Target, the arabinose operon regulatory protein from Mycoplasmatota: MNIKSHTNKTEQIIQNAVKYINSNYSDLNVSLESVSDYLNISVSYLSMLFSKNQKISFNKYLVKVRMEKAKELLKFTKDKVINISRLVGYNEVYYFSHSFKKYTGVSPKEFRANV

Starting antibody Fv, numbered sequentially along each chain: VH: QVQLVQSGAEVKKPGSSVKVSCKASGGTFSNYGIGWVRQAPGQGLEWVGSVTPTYGITNYARKFQGRVTITADKSSNIAYMELTSLRFEDTAVYYCARVHVWYDPGTGRVTYLGIDVWGQGTTVTVSS VL: QSALTQPPSASGSPGQSVTISCTGTYNDVGKLEYVSWYQQHAGKVPKLMIFEGEPFDSGVPDRFSGSKSGNTASLTVSGLQAEDEADYYCSSDDKSLNTIVFGGGTKLTVL

Predicted complex (target, then binder):
Amino acid sequence: MNIKSHTNKTEQIIQNAVKYINSNYSDLNVSLESVSDYLNISVSYLSMLFSKNQKISFNKYLVKVRMEKAKELLKFTKDKVINISRLVGYNEVYYFSHSFKKYTGVSPKEFRANV
Amino acid sequence: QVQLVQSGAEVKKPGSSVKVSCKASGGTFSNYGIGWVRQAPGQGLEWVGSVTPTYGITNYARKFQGRVTITADKSSNIAYMELTSLRFEDTAVYYCARVHVWYDPGTGRVTYLGIDVWGQGTTVTVSS
Amino acid sequence: QSALTQPPSASGSPGQSVTISCTGTYNDVGKLEYVSWYQQHAGKVPKLMIFEGEPFDSGVPDRFSGSKSGNTASLTVSGLQAEDEADYYCSSDDKSLNTIVFGGGTKLTVL
Repeated sequence: MNIKSHTNKTEQIIQNAVKYINSNYSDLNVSLESVSDYLNISVSYLSMLFSKNQKISFNKYLVKVRMEKAKELLKFTKDKVINISRLVGYNEVYYFSHSFKKYTGVSPKEFRANV
Repeated sequence: QVQLVQSGAEVKKPGSSVKVSCKASGGTFSNYGIGWVRQAPGQGLEWVGSVTPTYGITNYARKFQGRVTITADKSSNIAYMELTSLRFEDTAVYYCARVHVWYDPGTGRVTYLGIDVWGQGTTVTVSS
Repeated sequence: QSALTQPPSASGSPGQSVTISCTGTYNDVGKLEYVSWYQQHAGKVPKLMIFEGEPFDSGVPDRFSGSKSGNTASLTVSGLQAEDEADYYCSSDDKSLNTIVFGGGTKLTVL
């Protein structure tokens, strides 16, 4: 097998996955399954490639993209926290608030108050 | 859309048991906890306990430990609270509640994020 | 005894602001986390109003707000209206007890 050809394909797959996540993070249905279906590869293959190539898990990367966008919305808009949670791909404000607190150390309201 | 409908009022004697049911409609118990909160006449809200059916985890307030059993039947969307060795001070309205939870598989603990839906309440009267 | 301390009553006139406190102890209850506020009119079931300082949904008037500083959470009702007369309860996740804990409740009277 050509090593350059194999490496080029795996890098392409991961770059396409990252692009898909960055473009679609607001869709609550984004998951290993939905991205693997989009890329026409298996879930286990995507999960393994993503972790090896990006040095973080797919889910950790998705949470990062969503939380960084949430920080931006909290800083630059006056949208309610429940609306921001939906804009970044969470169906329920409870899980958004929990994830945000784990990511930043403070609640969304506390974050906004200190920016 | 989710509604919690509870079984009817009960009149019980001291020392007996009561089992209150709570049926979810317009949704399922999946991904949630079902909690029980009571309110004695003229008193505040008091946590009794919960079940988190997806993970098979129960949690009972210390005051009720040994006297309460909380279960759920996922196939019927019905949760139950059974309270035994009833006393006069157990007279209260018993609410079931949908509780948003976070389960941490690393620690095995449940974080209780909050209650968004309440049942209509079931009055349990303990009298001779 | 309640795990969270609230004043038993509060009052205000129409159009005024009222603040209700909810204080935990580090020895008995732990720190306040995921604070909610519930409104209960006489003879009715409790209703979620505030989660983590914000109105829970669009059905909750913006004149209801919450805040937290240290081990004390506060509910503020501005532009007080007659329909705000009710009992108000705070709740918190308590990691040390591994339960939800409630305040004792505050009866808000609109004068």

Every structure and outcome here is a computational prediction, and no affinity has been measured.

## Trial 1: VL 33

Q: What does VL Glu33→Asp do to the starting design?

A: Predicted affinity rises, and this becomes the baseline. Both acids form a salt bridge from CDR-L1 to target Lys101, so the contacts alone do not explain the gain. The shorter aspartate may hold that charge pair with less flexibility to lose.

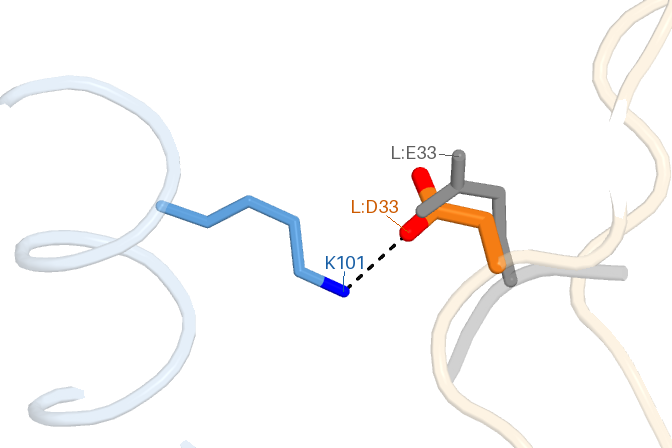
VL Glu33→Asp beside target Lys101, with the old side chain gray, the new one orange and the target blue. Throughout, dashed lines are the polar contacts of just the one model drawn; the description keeps to bonds found in a majority of the models.

## Trial 2: VL 33 and 53

Q: How does VL Asp33→Asn + VL Gly53→Pro fare?

A: It is predicted to bind far worse, with no reliable docked structure. Asparagine lacks the charge that pairs with target Lys101. Proline restricts CDR-L2 where the Gly53 backbone hydrogen-bonds to target Lys109. Either could be responsible.

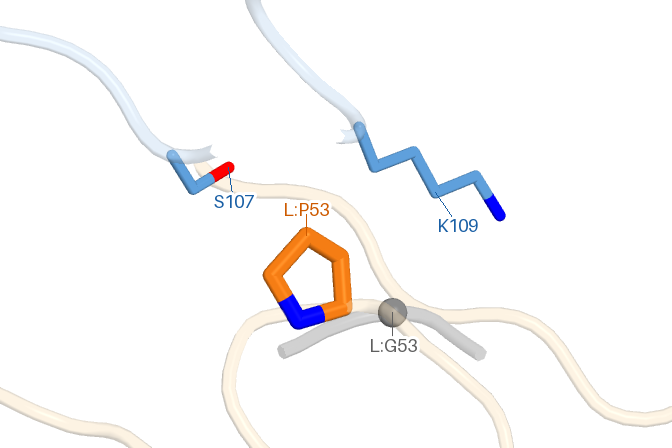
VL Gly53→Pro near target Ser107 and Lys109.

## Trial 3: VL 33 and 34

Q: What follows from VL Asp33→Pro + VL Tyr34→Glu?

A: Predicted affinity falls sharply, and the binding mode becomes uncertain. In the baseline, Asp33 pairs with target Lys101 while Tyr34 rests against target His98 and Lys101. Moving the acid one position along apparently cannot make up for a lost ring and a proline in the loop.

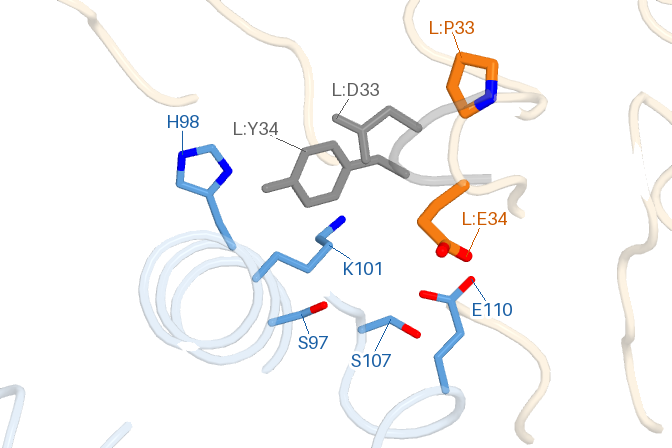
VL Asp33→Pro + VL Tyr34→Glu with target Ser97, His98, Lys101, Ser107 and Glu110.

## Trial 4: VL 34 and 53

Q: What is the effect of VL Tyr34→Thr + VL Gly53→Tyr?

A: The pair is predicted to be very damaging, and no placement can be trusted. Threonine keeps a hydroxyl but is probably too short to cover target His98 and Lys101. Meanwhile, a bulky ring replaces the glycine that bonds to target Lys109.

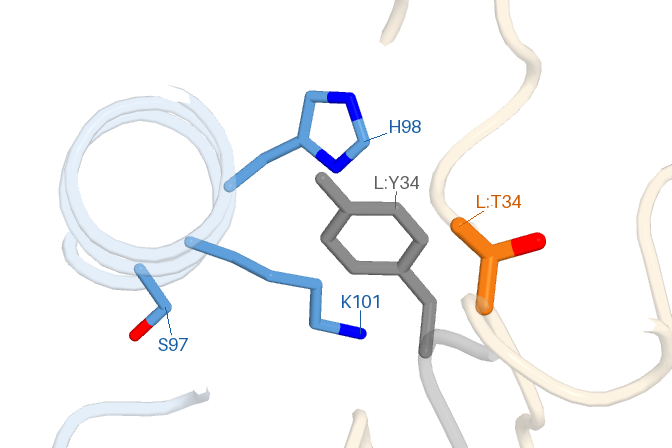
VL Tyr34→Thr near target Ser97, His98 and Lys101.

## Trial 5: VH 102 and VL 51

Q: How does the design respond to VH Trp102→Gln + VL Phe51→Tyr?

A: Predicted affinity is much lower, and the complex is not modelled with confidence. Trp102, in CDR-H3, lies against target Tyr95 and His98, a broad surface that glutamine would struggle to cover. Framework Phe51 touches target Val93, Tyr94 and Ser97, where an added hydroxyl may not fit.

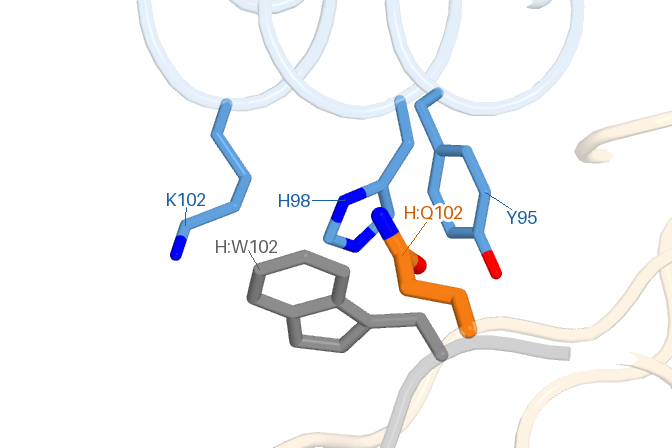
VH Trp102→Gln, laid onto the earlier design's pose, with target Tyr95, His98 and Lys102.

## Trial 6: VH 103 and VL 94

Q: What happens with VH Tyr103→Pro + VL Asp94→Ala?

A: The design is predicted to bind worse. Neither position makes a lasting target contact before or after, so contacts offer no explanation. The replacements might act indirectly, through the shapes of CDR-H3 and CDR-L3.

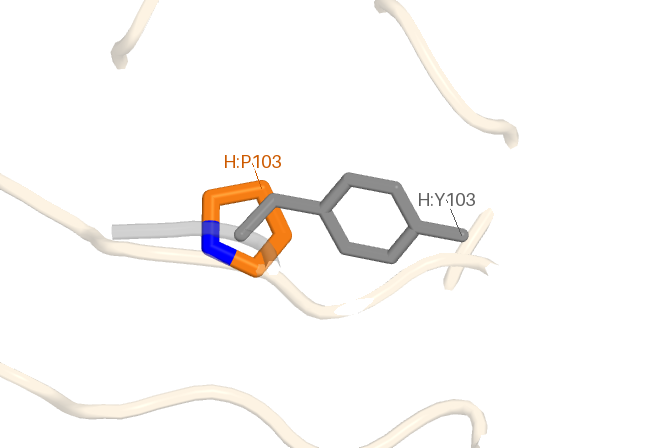
VH Tyr103→Pro, with no target residue close enough to draw.

## Trial 7: VL 34 and 53

Q: Where does VL Tyr34→Ile + VL Gly53→Thr lead?

A: Predicted affinity drops steeply, leaving no dependable pose. Isoleucine is hydrophobic but lacks the flat face that tyrosine presents to target His98 and Lys101. Branched threonine may also strain the backbone that bonds to target Lys109.

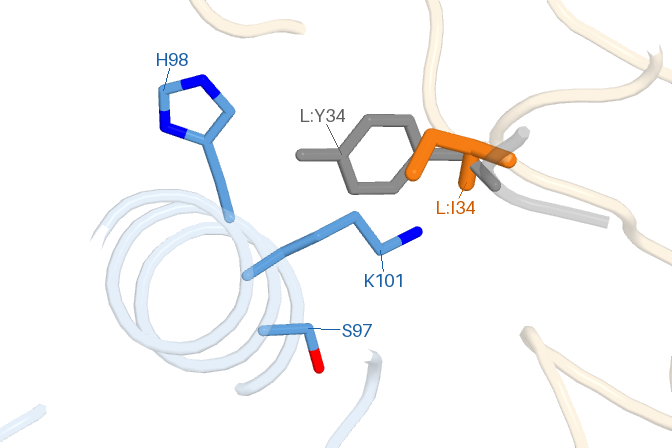
VL Tyr34→Ile, laid onto the earlier design's pose, with target Ser97, His98 and Lys101.

## Trial 8: VL 52 and 53

Q: What comes of VL Glu52→Pro + VL Gly53→Ser?

A: Far worse binding is predicted, with the antibody's position unresolved. Glu52 provides a second salt bridge to target Lys101, which proline cannot form. Both replacements also reduce backbone freedom in CDR-L2, possibly disturbing its hydrogen bond to target Lys109.

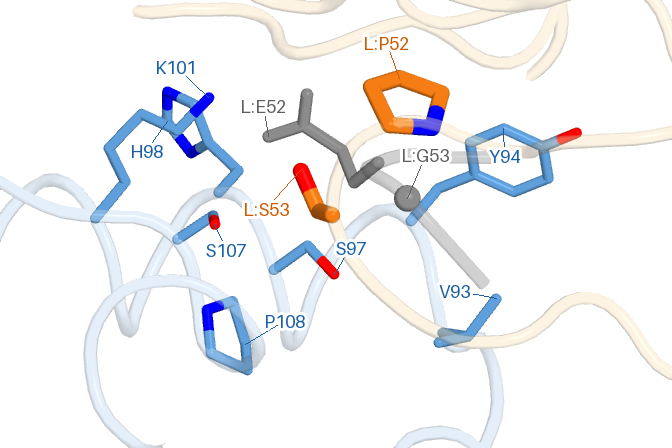
VL Glu52→Pro + VL Gly53→Ser, laid onto the earlier design's pose, with target residues including Tyr94, Lys101 and Ser107.

## Trial 9: VH 32 and 114

Q: How does VH Tyr32→Asn + VH Gly114→His compare with the baseline?

A: Predicted affinity is far lower, and no convincing complex emerges. Tyr32, in CDR-H1, hydrogen-bonds to target Glu92, which asparagine may not reach. Gly114 only grazes target Tyr94, and a histidine there could crowd the interface or reshape CDR-H3.

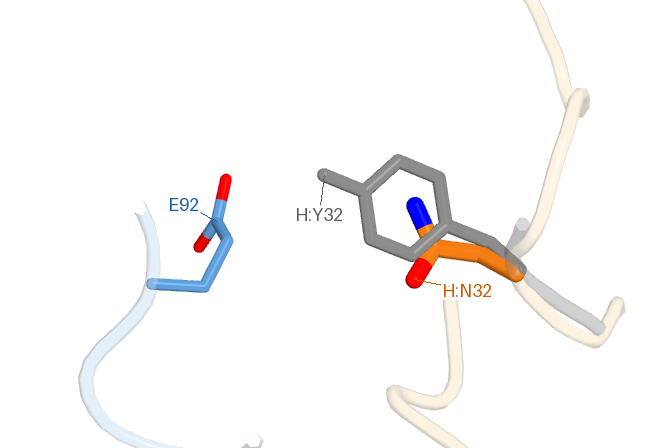
VH Tyr32→Asn, laid onto the earlier design's pose, with target Glu92.

## Trial 10: VH 32 and VL 56

Q: What does VH Tyr32→Ile + VL Phe56→Leu do?

A: The pair is predicted to be advantageous and joins the baseline. In CDR-L2, Leu56 touches target Val93 as well as the Tyr94 that phenylalanine touched, and VL Glu52 gains contact with target Ser107. Ile32 gives up the hydrogen bond to target Glu92, so that bond is apparently dispensable. VH Asn31 and Leu113 also lose target Tyr95, and VL Phe51 loses target Val93. Leucine may suit this hydrophobic patch better, but its share is not isolated.

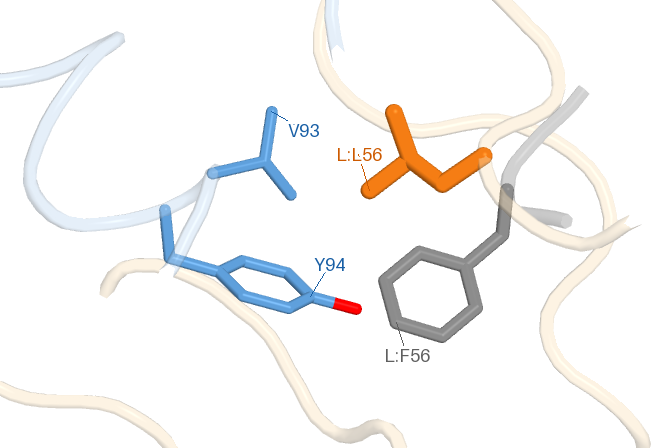
VL Phe56→Leu beside target Val93 and Tyr94.

## Trial 11: VL 53

Q: What does VL Gly53→Tyr do on its own?

A: Predicted affinity is lower. The backbone hydrogen bond to target Lys109 survives, and VL Lys68 even loses a like-charge encounter with target Lys101, so the contacts do not account for the decline. Glycine's flexibility may matter here, which would fit every replacement tried at this position.

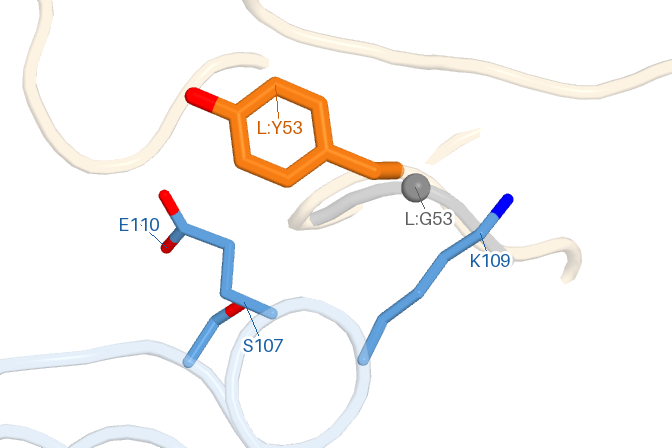
VL Gly53→Tyr near target Ser107, Lys109 and Glu110.

## Trial 12: VH 116 and VL 51

Q: What results from VH Asp116→Gln + VL Phe51→Ile?

A: It is predicted to bind much worse, without a credible docking arrangement. Both original residues lie against target Tyr94, and Phe51 also meets target Ser97. Changing two neighbors of that tyrosine at once may spoil the fit around it.

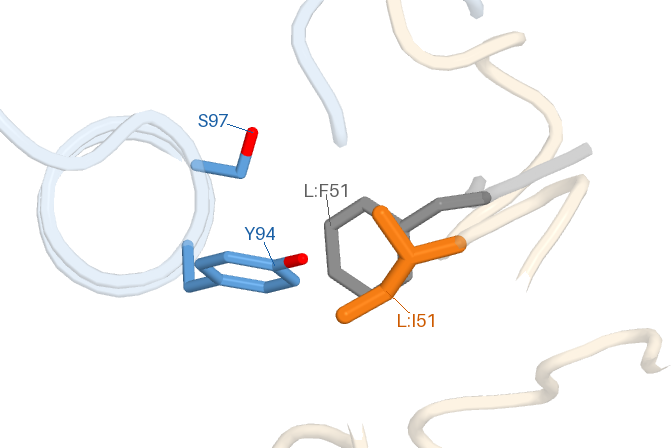
VL Phe51→Ile near target Tyr94 and Ser97.

## Trial 13: VL 54

Q: How does VL Glu54→Asp fare?

A: It is predicted to be tolerated, with affinity about the same, and the baseline keeps glutamate. Glu54 touches target Val81 and Lys109. Aspartate loses the valine but adds a salt bridge to the lysine, a seemingly even trade.

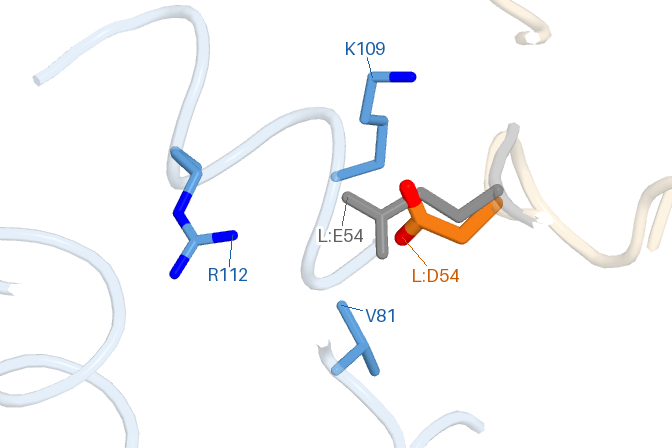
VL Glu54→Asp with target Val81, Lys109 and Arg112.

## Trial 14: VH 29 and 100

Q: What is the effect of VH Phe29→Tyr + VH His100→Tyr?

A: Predicted affinity is higher, and both enter the baseline. Phe29 had no stable target contact, whereas Tyr29 rests against target Glu92. His100 touched only target Tyr94. Tyr100 spans target Glu92, Tyr94 and Tyr95 and hydrogen-bonds to the glutamate. Its larger ring and hydroxyl plausibly suit this aromatic and acidic patch, though neither tyrosine is tested alone.

Elsewhere, VH Asn31 and Leu113 regain target Tyr95, and VL Lys68 forms a salt bridge with target Glu110. VH Trp102 loses target Tyr95, while VL Glu52 and Glu54 lose target Ser107 and Lys109, respectively.

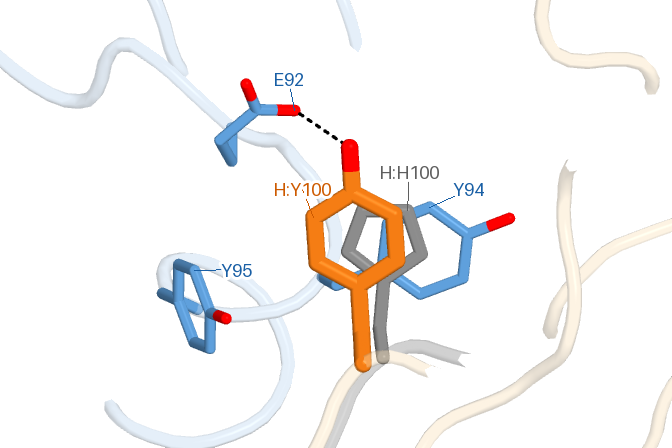
VH His100→Tyr with target Glu92, Tyr94 and Tyr95.

## Trial 15: VH 29 and VL 34

Q: What happens with VH Tyr29→Phe + VL Tyr34→Pro?

A: Predicted affinity falls a long way. Position 29 lets go of target Glu92, and Pro34 loses target His98 and Lys101. The VL Lys68 salt bridge to target Glu110 and a hydrogen bond from VL Glu54 to the target Val81 backbone also disappear, despite a few new contacts nearby. Earlier baselines carried Phe29, so losing Tyr34 is the likelier main cause.

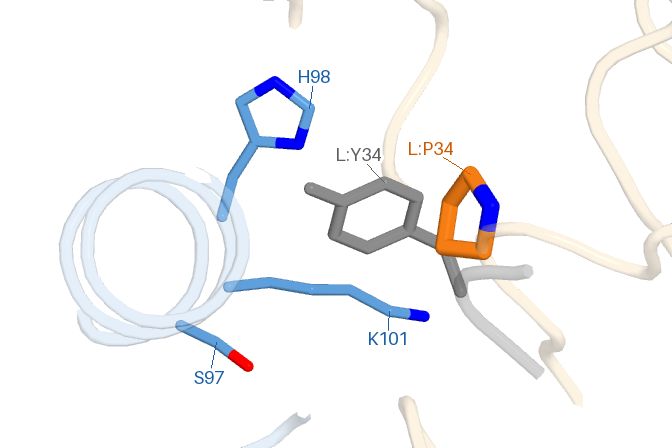
VL Tyr34→Pro near target Ser97, His98 and Lys101.

## Trial 16: VH 113 and VL 56

Q: Where does VH Leu113→Phe + VL Leu56→Val lead?

A: Worse binding is predicted. Phe113 keeps leucine's contacts with target Tyr94, Tyr95 and His98, but Val56 loses target Val93 and only brushes target Ile82 and Tyr94. VL Leu48 now meets target Tyr94 as VH Asp116 leaves it. Valine may be too short, or the new ring may shift its neighbors.

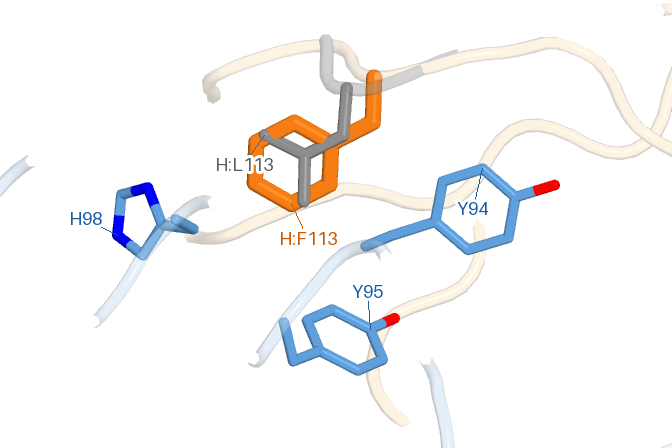
VH Leu113→Phe with target Tyr94, Tyr95 and His98.

## Trial 17: VH 29 and VL 54

Q: What comes of VH Tyr29→Lys + VL Glu54→Lys?

A: The pair is predicted to be severely damaging, and the pose is left in doubt. Lys29 removes the ring resting on target Glu92. Lys54 replaces an acid that touches target Val81 and bonds to its backbone, and it may be repelled by nearby target Lys80, Lys109 and Arg112.

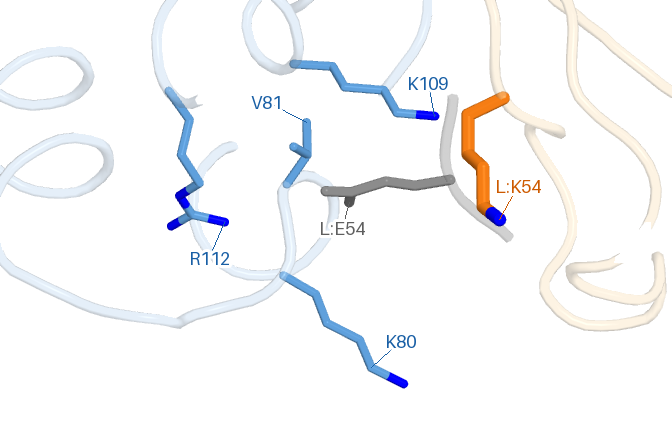
VL Glu54→Lys near target Lys80, Val81, Lys109 and Arg112.

## The best design

The baseline from trial 14 is best overall, with a confidently modelled interface and much higher predicted affinity than the start. It carries VH Phe29→Tyr + VH Tyr32→Ile + VH His100→Tyr + VL Glu33→Asp + VL Phe56→Leu.

Final sequence: VH: QVQLVQSGAEVKKPGSSVKVSCKASGGTYSNIGIGWVRQAPGQGLEWVGSVTPTYGITNYARKFQGRVTITADKSSNIAYMELTSLRFEDTAVYYCARVYVWYDPGTGRVTYLGIDVWGQGTTVTVSS VL: QSALTQPPSASGSPGQSVTISCTGTYNDVGKLDYVSWYQQHAGKVPKLMIFEGEPLDSGVPDRFSGSKSGNTASLTVSGLQAEDEADYYCSSDDKSLNTIVFGGGTKLTVL

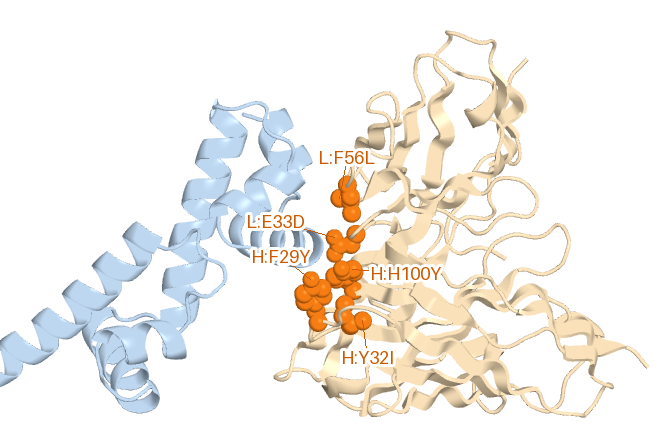
The final complex, with the target pale blue, the binder pale orange and the changed side chains as orange spheres.

## What this target wants

The predictions favor aromatic and hydrophobic side chains around target Val93, Tyr94, Tyr95 and His98, supplied by VH Tyr100, Trp102 and Leu113 and by VL Tyr34, Phe51 and Leu56. VH Asp116 also borders target Tyr94, while VH Tyr29 and Tyr100 engage target Glu92.

The target's lysines favor acids: VL Asp33 and Glu52 for Lys101, and VL Asp62 for Lys80. Either acid serves at VL 54, and glycine is preferred at VL 53, beside target Lys109.

The predictions argue against losing the VL Tyr34 ring, enlarging VL Gly53, putting proline in the contacting loops, or placing positive charge at VL 54. Most of these warnings come from paired replacements, so individual blame remains an inference.